# Side-chain replacements in a nanobody against a LytTR-type protein

The target is an HTH LytTR-type domain-containing protein from Lactobacillales, possibly represented here by a single domain. Its site combines helix and loop residues with one strand position.

Target sequence: MNTYVTVQQENTQEHFQVSLHFSEDQLRLFRSRGFRRPTIQNLQLTEIKHLYINELMGSPIVSFFYRDRRYTFYQFGPAVIEYLKEHLVA

Starting binder, a 122-residue nanobody: EVQLVESGGGVVQPGRSLRLSCAASGFTLSGYGMHWVRQAPGKGLEWIGNINILGRTKYNPSLKSLVTISRDDSTNTLYLQMNSLRAEDTAIYYCARSDRVRVLSVSDLEYWGKGTLVTVSS

Numbering is sequential along each chain and follows no antibody scheme. The site comprises target residues Leu45 to Leu51, Ile53, Lys85 and His87 to Ala90. All structures and binding outcomes are computer predictions, not measurements. Each variant is made from, and compared with, the parent sequence, meaning the best design so far.

## 1. Asp99Ser

Binder Asp99, in CDR3, lies against target His50, and their backbones share a hydrogen bond. If Asp99Ser is introduced, binding is predicted to weaken, so the parent sequence stands. Serine keeps both contacts, which leaves the decline unexplained, although the lost negative charge may matter near target Lys49.

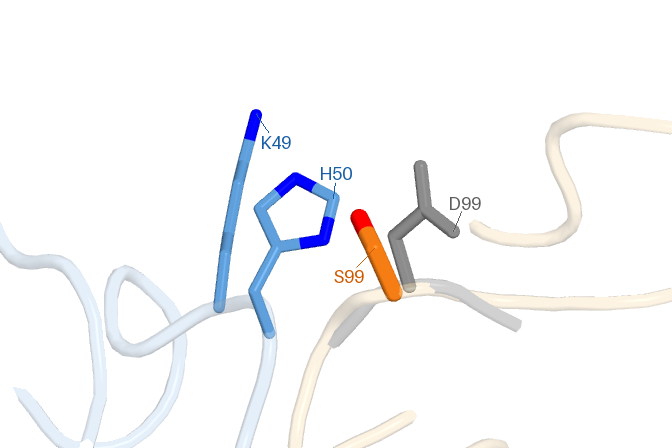
Asp99Ser, with the old side chain in gray, the new one in orange, and target Lys49 and His50 in blue. Dashes in these pictures mark polar contacts in a single prediction; only those that persist from model to model count as bonds in the text.

## 2. Val101Leu + Arg102His

Binder Val101 touches target Ile48 and Leu51 and pairs with the Ile48 backbone. Binder Arg102 contacts target Leu45, Thr46 and Ala90 and hydrogen-bonds to the backbone of His87 and Leu88. The double replacement greatly decreases predicted affinity and is discarded. No reliable bound arrangement emerges. Leucine branches differently from valine and histidine lacks arginine's reach, so either could be responsible.

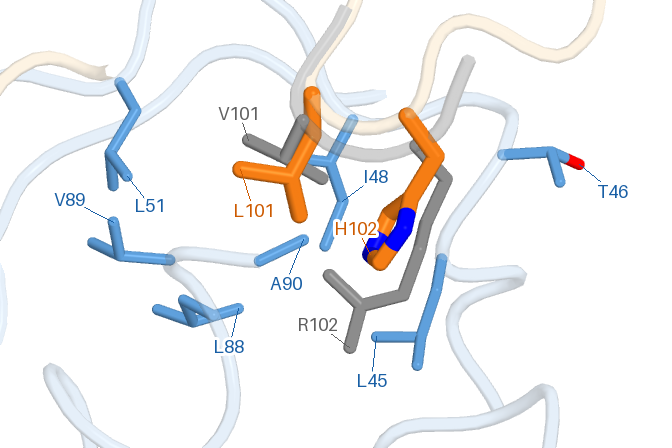
Val101Leu + Arg102His among target Leu45, Thr46, Ile48, Leu51 and Leu88 to Ala90.

## 3. Asn52Phe + Asp99Gln

Binder Asn52, in CDR2, rests on target Val89, while Asp99 pairs with target His50. Following Asn52Phe + Asp99Gln, the modelled complex shows severely impaired binding, and the parent sequence is retained. The nanobody cannot be placed with confidence. A bulky ring may crowd target Val89, and glutamine removes a charge, but the two effects cannot be separated.

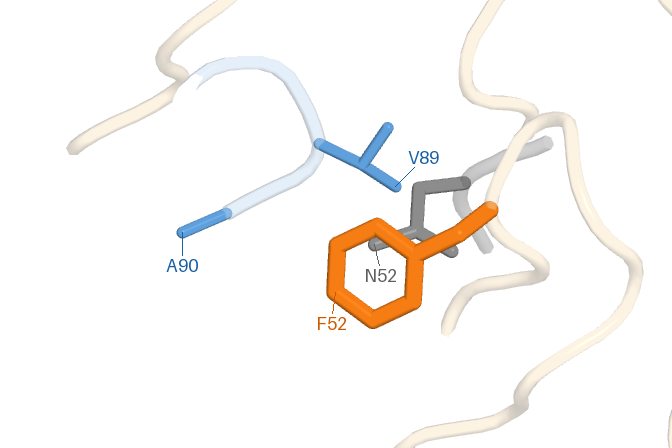
Asn52Phe beside target Val89 and Ala90.

## 4. Asp99Glu

This replacement lengthens the acidic side chain lying against target His50 by one methylene group. The Asp99Glu variant shows poorer predicted binding and is set aside. Glutamate preserves the contacts and even adds a hydrogen bond to target His50, so they do not account for the result. Together with the serine variant, it suggests that both charge and short length matter here.

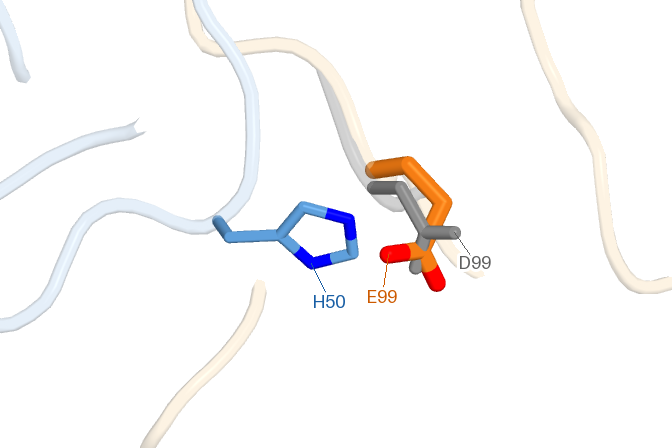
Asp99Glu beside target His50.

## 5. Arg100Tyr

Binder Arg100 hydrogen-bonds to the backbone of target Thr46 and lies along target Lys49, bringing two positive charges together. Should Arg100Tyr be made, recognition of the target is expected to improve, and this variant becomes the parent sequence. Tyrosine gives up the hydrogen bond and settles against target Glu47 and Lys49. Relief of repulsion, together with packing by the neutral ring, probably outweighs the lost bond.

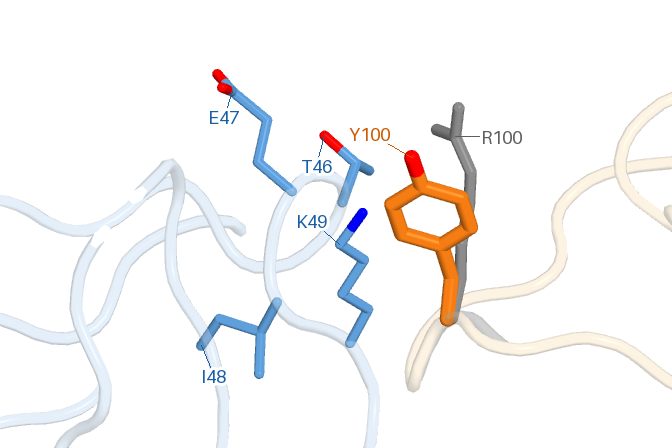
Arg100Tyr alongside target Thr46, Glu47, Ile48 and Lys49.

## 6. Asp99Tyr + Tyr100Thr

Binder Asp99 engages target His50, and its neighbour Tyr100 covers target Glu47 and Lys49. Owing to Asp99Tyr + Tyr100Thr, the modelled complex weakens sharply, and neither replacement is kept. Its geometry is too uncertain to assign contacts. Plausibly, threonine covers too little surface, or a large neutral ring is a poor substitute for aspartate.

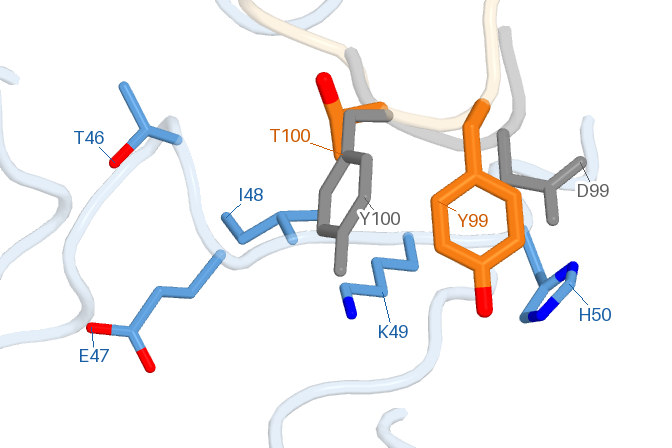
Asp99Tyr + Tyr100Thr along target residues Thr46 to His50.

## 7. Ser98Ala + Leu104Tyr

In CDR3, Ser98 has no persistent contact with the target, whereas Leu104 leans on target Thr46. If Ser98Ala + Leu104Tyr is introduced, binding is predicted to improve, and both replacements enter the parent sequence. Ala98 likewise lacks a steady contact and Tyr104 only grazes target Thr46, but binder Asn52 gains a hydrogen bond to the backbone of target Ala90. The benefit may be indirect, through a shift in how the loops sit, and cannot be assigned to either replacement.

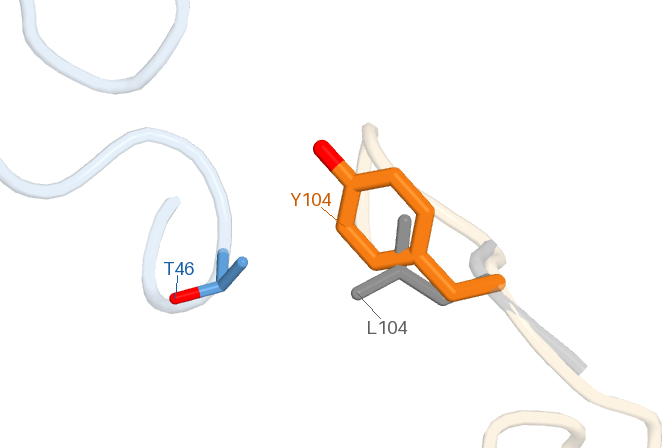
Leu104Tyr near target Thr46.

## 8. Lys58Trp + Val101Met

Binder Lys58, in CDR2, initially hydrogen-bonded to target Ala90, now only brushes it. Binder Val101 sits against target Ile48 and Leu51. The Lys58Trp + Val101Met change greatly decreases computed affinity and is dropped. No dependable binding mode is found. The long, flexible methionine may fit poorly in valine's place, though tryptophan's bulk could equally be the cause.

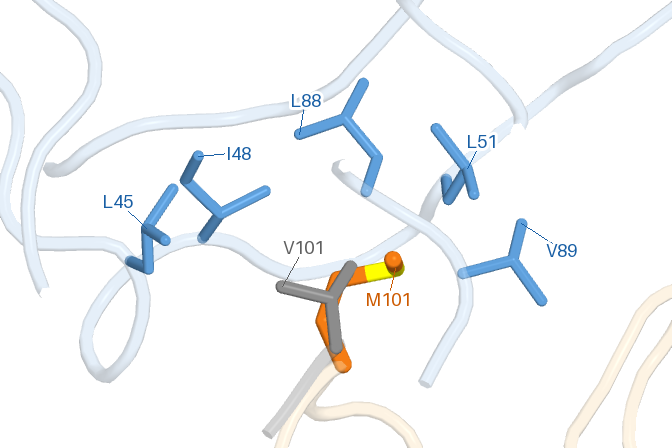
Val101Met among target Leu45, Ile48, Leu51, Leu88 and Val89.

## 9. Tyr32Met + Tyr104Trp

Both binder tyrosines make marginal contacts, Tyr32 of CDR1 with target His50 and Tyr104 with target Thr46. Following Tyr32Met + Tyr104Trp, the complex shows impaired predicted binding, leaving the parent sequence unchanged. Met32 still skims target His50, Trp104 has no lasting contact, and binder Asp99 gains a hydrogen bond to target His50. These small differences offer no clear explanation.

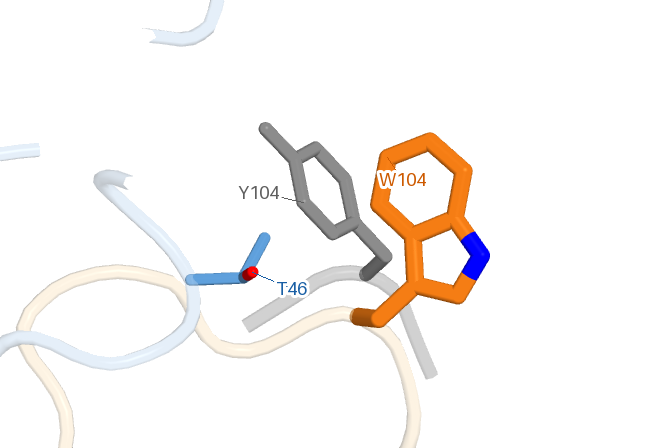
Tyr104Trp near target Thr46.

## 10. Asn52Gln + Tyr104Lys

Binder Asn52 touches target Val89 and bonds to the Ala90 backbone, while binder Tyr104 just reaches target Thr46. The Asn52Gln + Tyr104Lys variant shows poorer computed binding and is not adopted. Gln52 keeps its packing but loses the bond, and binder Ile53 loses contact with target Ile53 and Val89. The longer amide may displace CDR2, a cost apparently not repaid by Lys104 resting on target Thr46 or Lys58 bonding again to target Ala90.

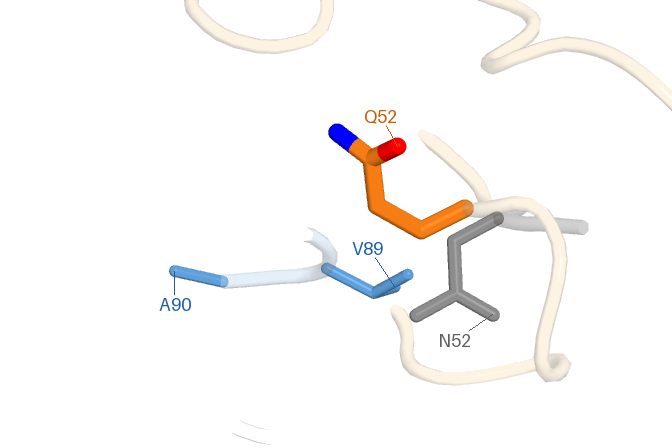
Asn52Gln beside target Val89 and Ala90.

## 11. Arg102Leu + Tyr104Asp

Binder Arg102 lies across target Leu45 and Thr46 and bonds to the backbone of His87 and Leu88; binder Tyr104 grazes target Thr46. Should both be replaced in this way, recognition is predicted to deteriorate greatly, so the parent sequence stays. Leu102 retains the packing without the hydrogen bonds, and Asp104 makes no stable contact. Losing arginine's hydrogen-bond donors is a likely cause, although the new acid may contribute.

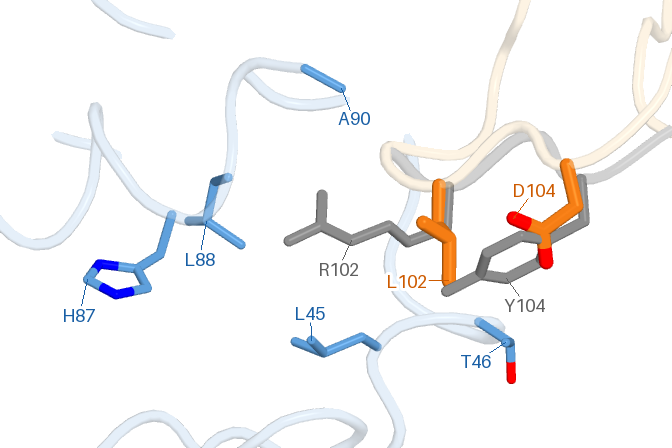
Arg102Leu + Tyr104Asp with target Leu45, Thr46, His87, Leu88 and Ala90.

## 12. Val101Ile + Glu110Ser

Binder Val101 contacts target Ile48 and Leu51, whereas Glu110, further along CDR3, has no consistent partner on the target. Owing to Val101Ile + Glu110Ser, the complex is predicted to strengthen, and both replacements are carried forward. Ile101 keeps valine's packing and backbone bond and also reaches target Leu88, while Ser110 gains no steady contact. Better filling of the hydrophobic patch is a plausible reason, but an effect of Ser110 cannot be excluded.

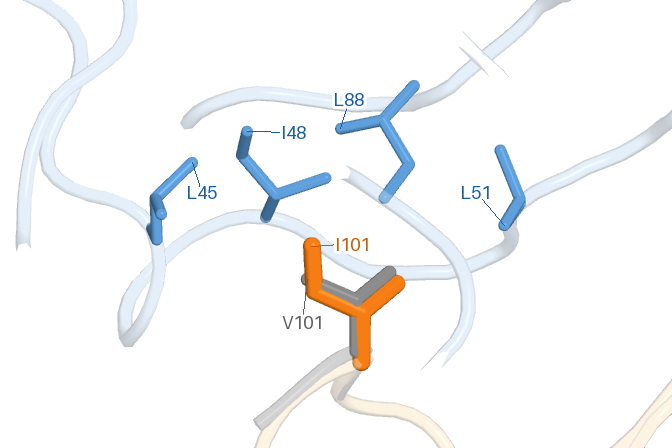
Val101Ile among target Leu45, Ile48, Leu51 and Leu88.

## 13. Tyr100His + Ile101Val

Binder Tyr100 rests on target Glu47 and Lys49, and Ile101 on target Ile48, Leu51 and Leu88. If Tyr100His + Ile101Val is introduced, binding is expected to weaken, and the parent sequence is kept. Histidine touches the same residues as tyrosine, but valine falls short of target Leu88. Both side chains are smaller, so reduced packing at either position may be responsible.

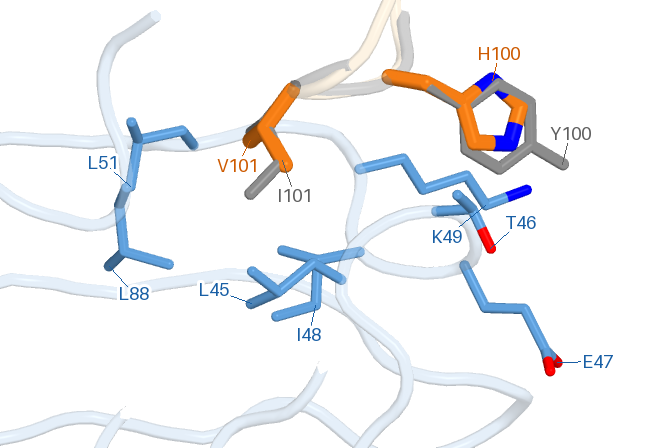
Tyr100His + Ile101Val with target Leu45 to Lys49, Leu51 and Leu88.

## 14. Arg102Ile + Tyr104Gln

Binder Arg102 bridges from target Leu45 and Thr46 to the His87 and Leu88 backbone, and binder Tyr104 lightly touches target Thr46. The Arg102Ile + Tyr104Gln change decreases predicted affinity and is rejected. Ile102 preserves the packing and Gln104 the glancing contact, but the hydrogen bonds disappear. As with leucine, a hydrocarbon side chain appears to reproduce only part of arginine's role, though position 104 again changes with it.

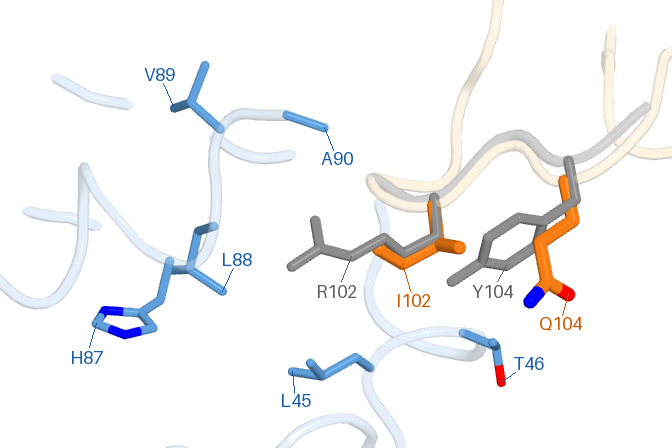
Arg102Ile + Tyr104Gln with target Leu45, Thr46 and His87 to Ala90.

## 15. Asn52Gly + Ile101Val

Binder Asn52 engages target Val89 and Ala90, while Ile101 meets target Ile48, Leu51 and Leu88. Following Asn52Gly + Ile101Val, the modelled complex shows impaired binding, so neither is retained. Glycine, having no side chain, loses both the packing and the hydrogen bond, and valine again misses target Leu88. Together these losses probably loosen the hold on the target's C-terminal residues.

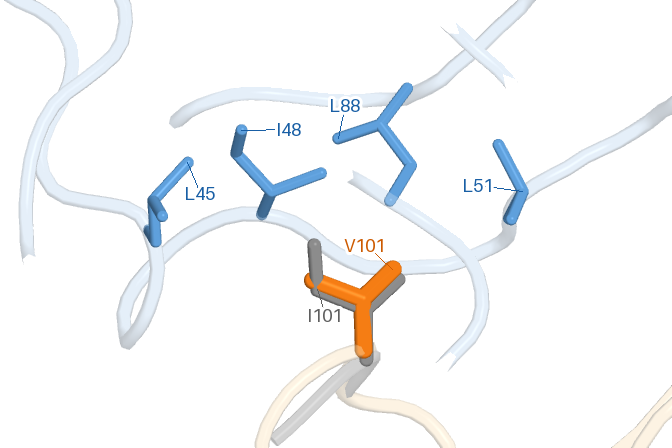
Ile101Val among target Leu45, Ile48, Leu51 and Leu88.

## 16. Tyr100Arg + Ile101Val

Two starting residues return, replacing Tyr100, which touches target Glu47 and Lys49, and Ile101, which touches target Ile48, Leu51 and Leu88. This variant shows poorer predicted binding, and the parent sequence stands. Arg100 recovers its bond to the target Thr46 backbone but again brings positive charge near Lys49, while Val101 loses target Leu88. Renewed repulsion and thinner packing would both fit the earlier results.

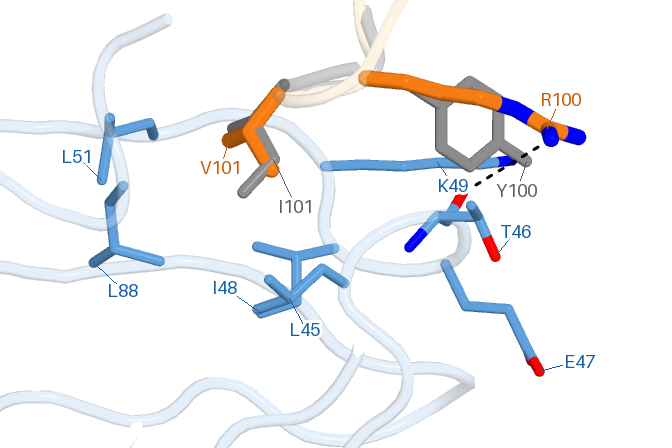
Tyr100Arg + Ile101Val with target Leu45 to Lys49, Leu51 and Leu88.

## The resulting design and the target's preferences

The best design is variant 12: EVQLVESGGGVVQPGRSLRLSCAASGFTLSGYGMHWVRQAPGKGLEWIGNINILGRTKYNPSLKSLVTISRDDSTNTLYLQMNSLRAEDTAIYYCARADYIRVYSVSDLSYWGKGTLVTVSS

It carries Ser98Ala + Arg100Tyr + Val101Ile + Leu104Tyr + Glu110Ser. Its predicted binding is far better than that of the starting nanobody, and its interface is modelled with confidence.

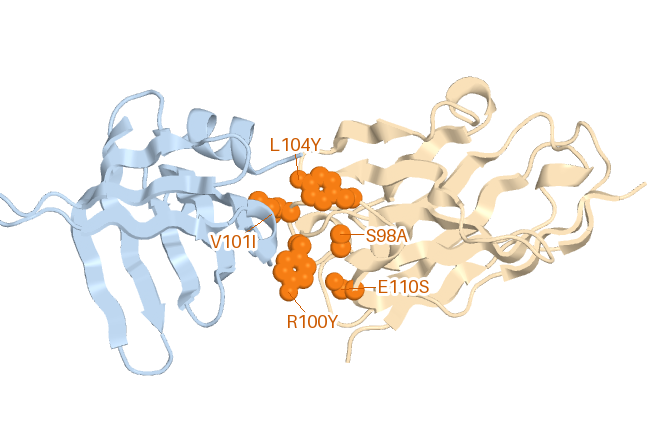
The whole final complex, with the target in pale blue, the binder in pale orange, and side chains that differ from the start as orange spheres.

The predictions favor an interface carried by binder residues 99 to 102, with backbone pairing to target His50 and Ile48. Position 99 prefers the short, acidic aspartate to serine or glutamate. Position 100 prefers a neutral tyrosine ring to arginine beside target Lys49. Evidence for the other positions comes only from paired replacements. It points to a β-branched hydrophobic residue at 101, preferably isoleucine, against target Ile48, Leu51 and Leu88, and to arginine at 102, which both packs and bonds to the backbone of target His87 and Leu88.

Around this core, the favored design keeps a short amide at binder position 52 for target Val89 and Ala90. Binder Ile53 and Leu54, neither of them varied, add hydrophobic contact around target Val89, and binder Tyr32 hydrogen-bonds to target His50 in the final model. Binder Ala98, Tyr104 and Ser110 accompany improvements without a clear contact role.

The predictions disfavor positive charge next to target Lys49, loss of the hydrogen bonds from binder position 102, and variants that resize Asn52 or Asp99 or put leucine or methionine at 101. They also show that an added hydrogen bond does not by itself ensure better predicted binding.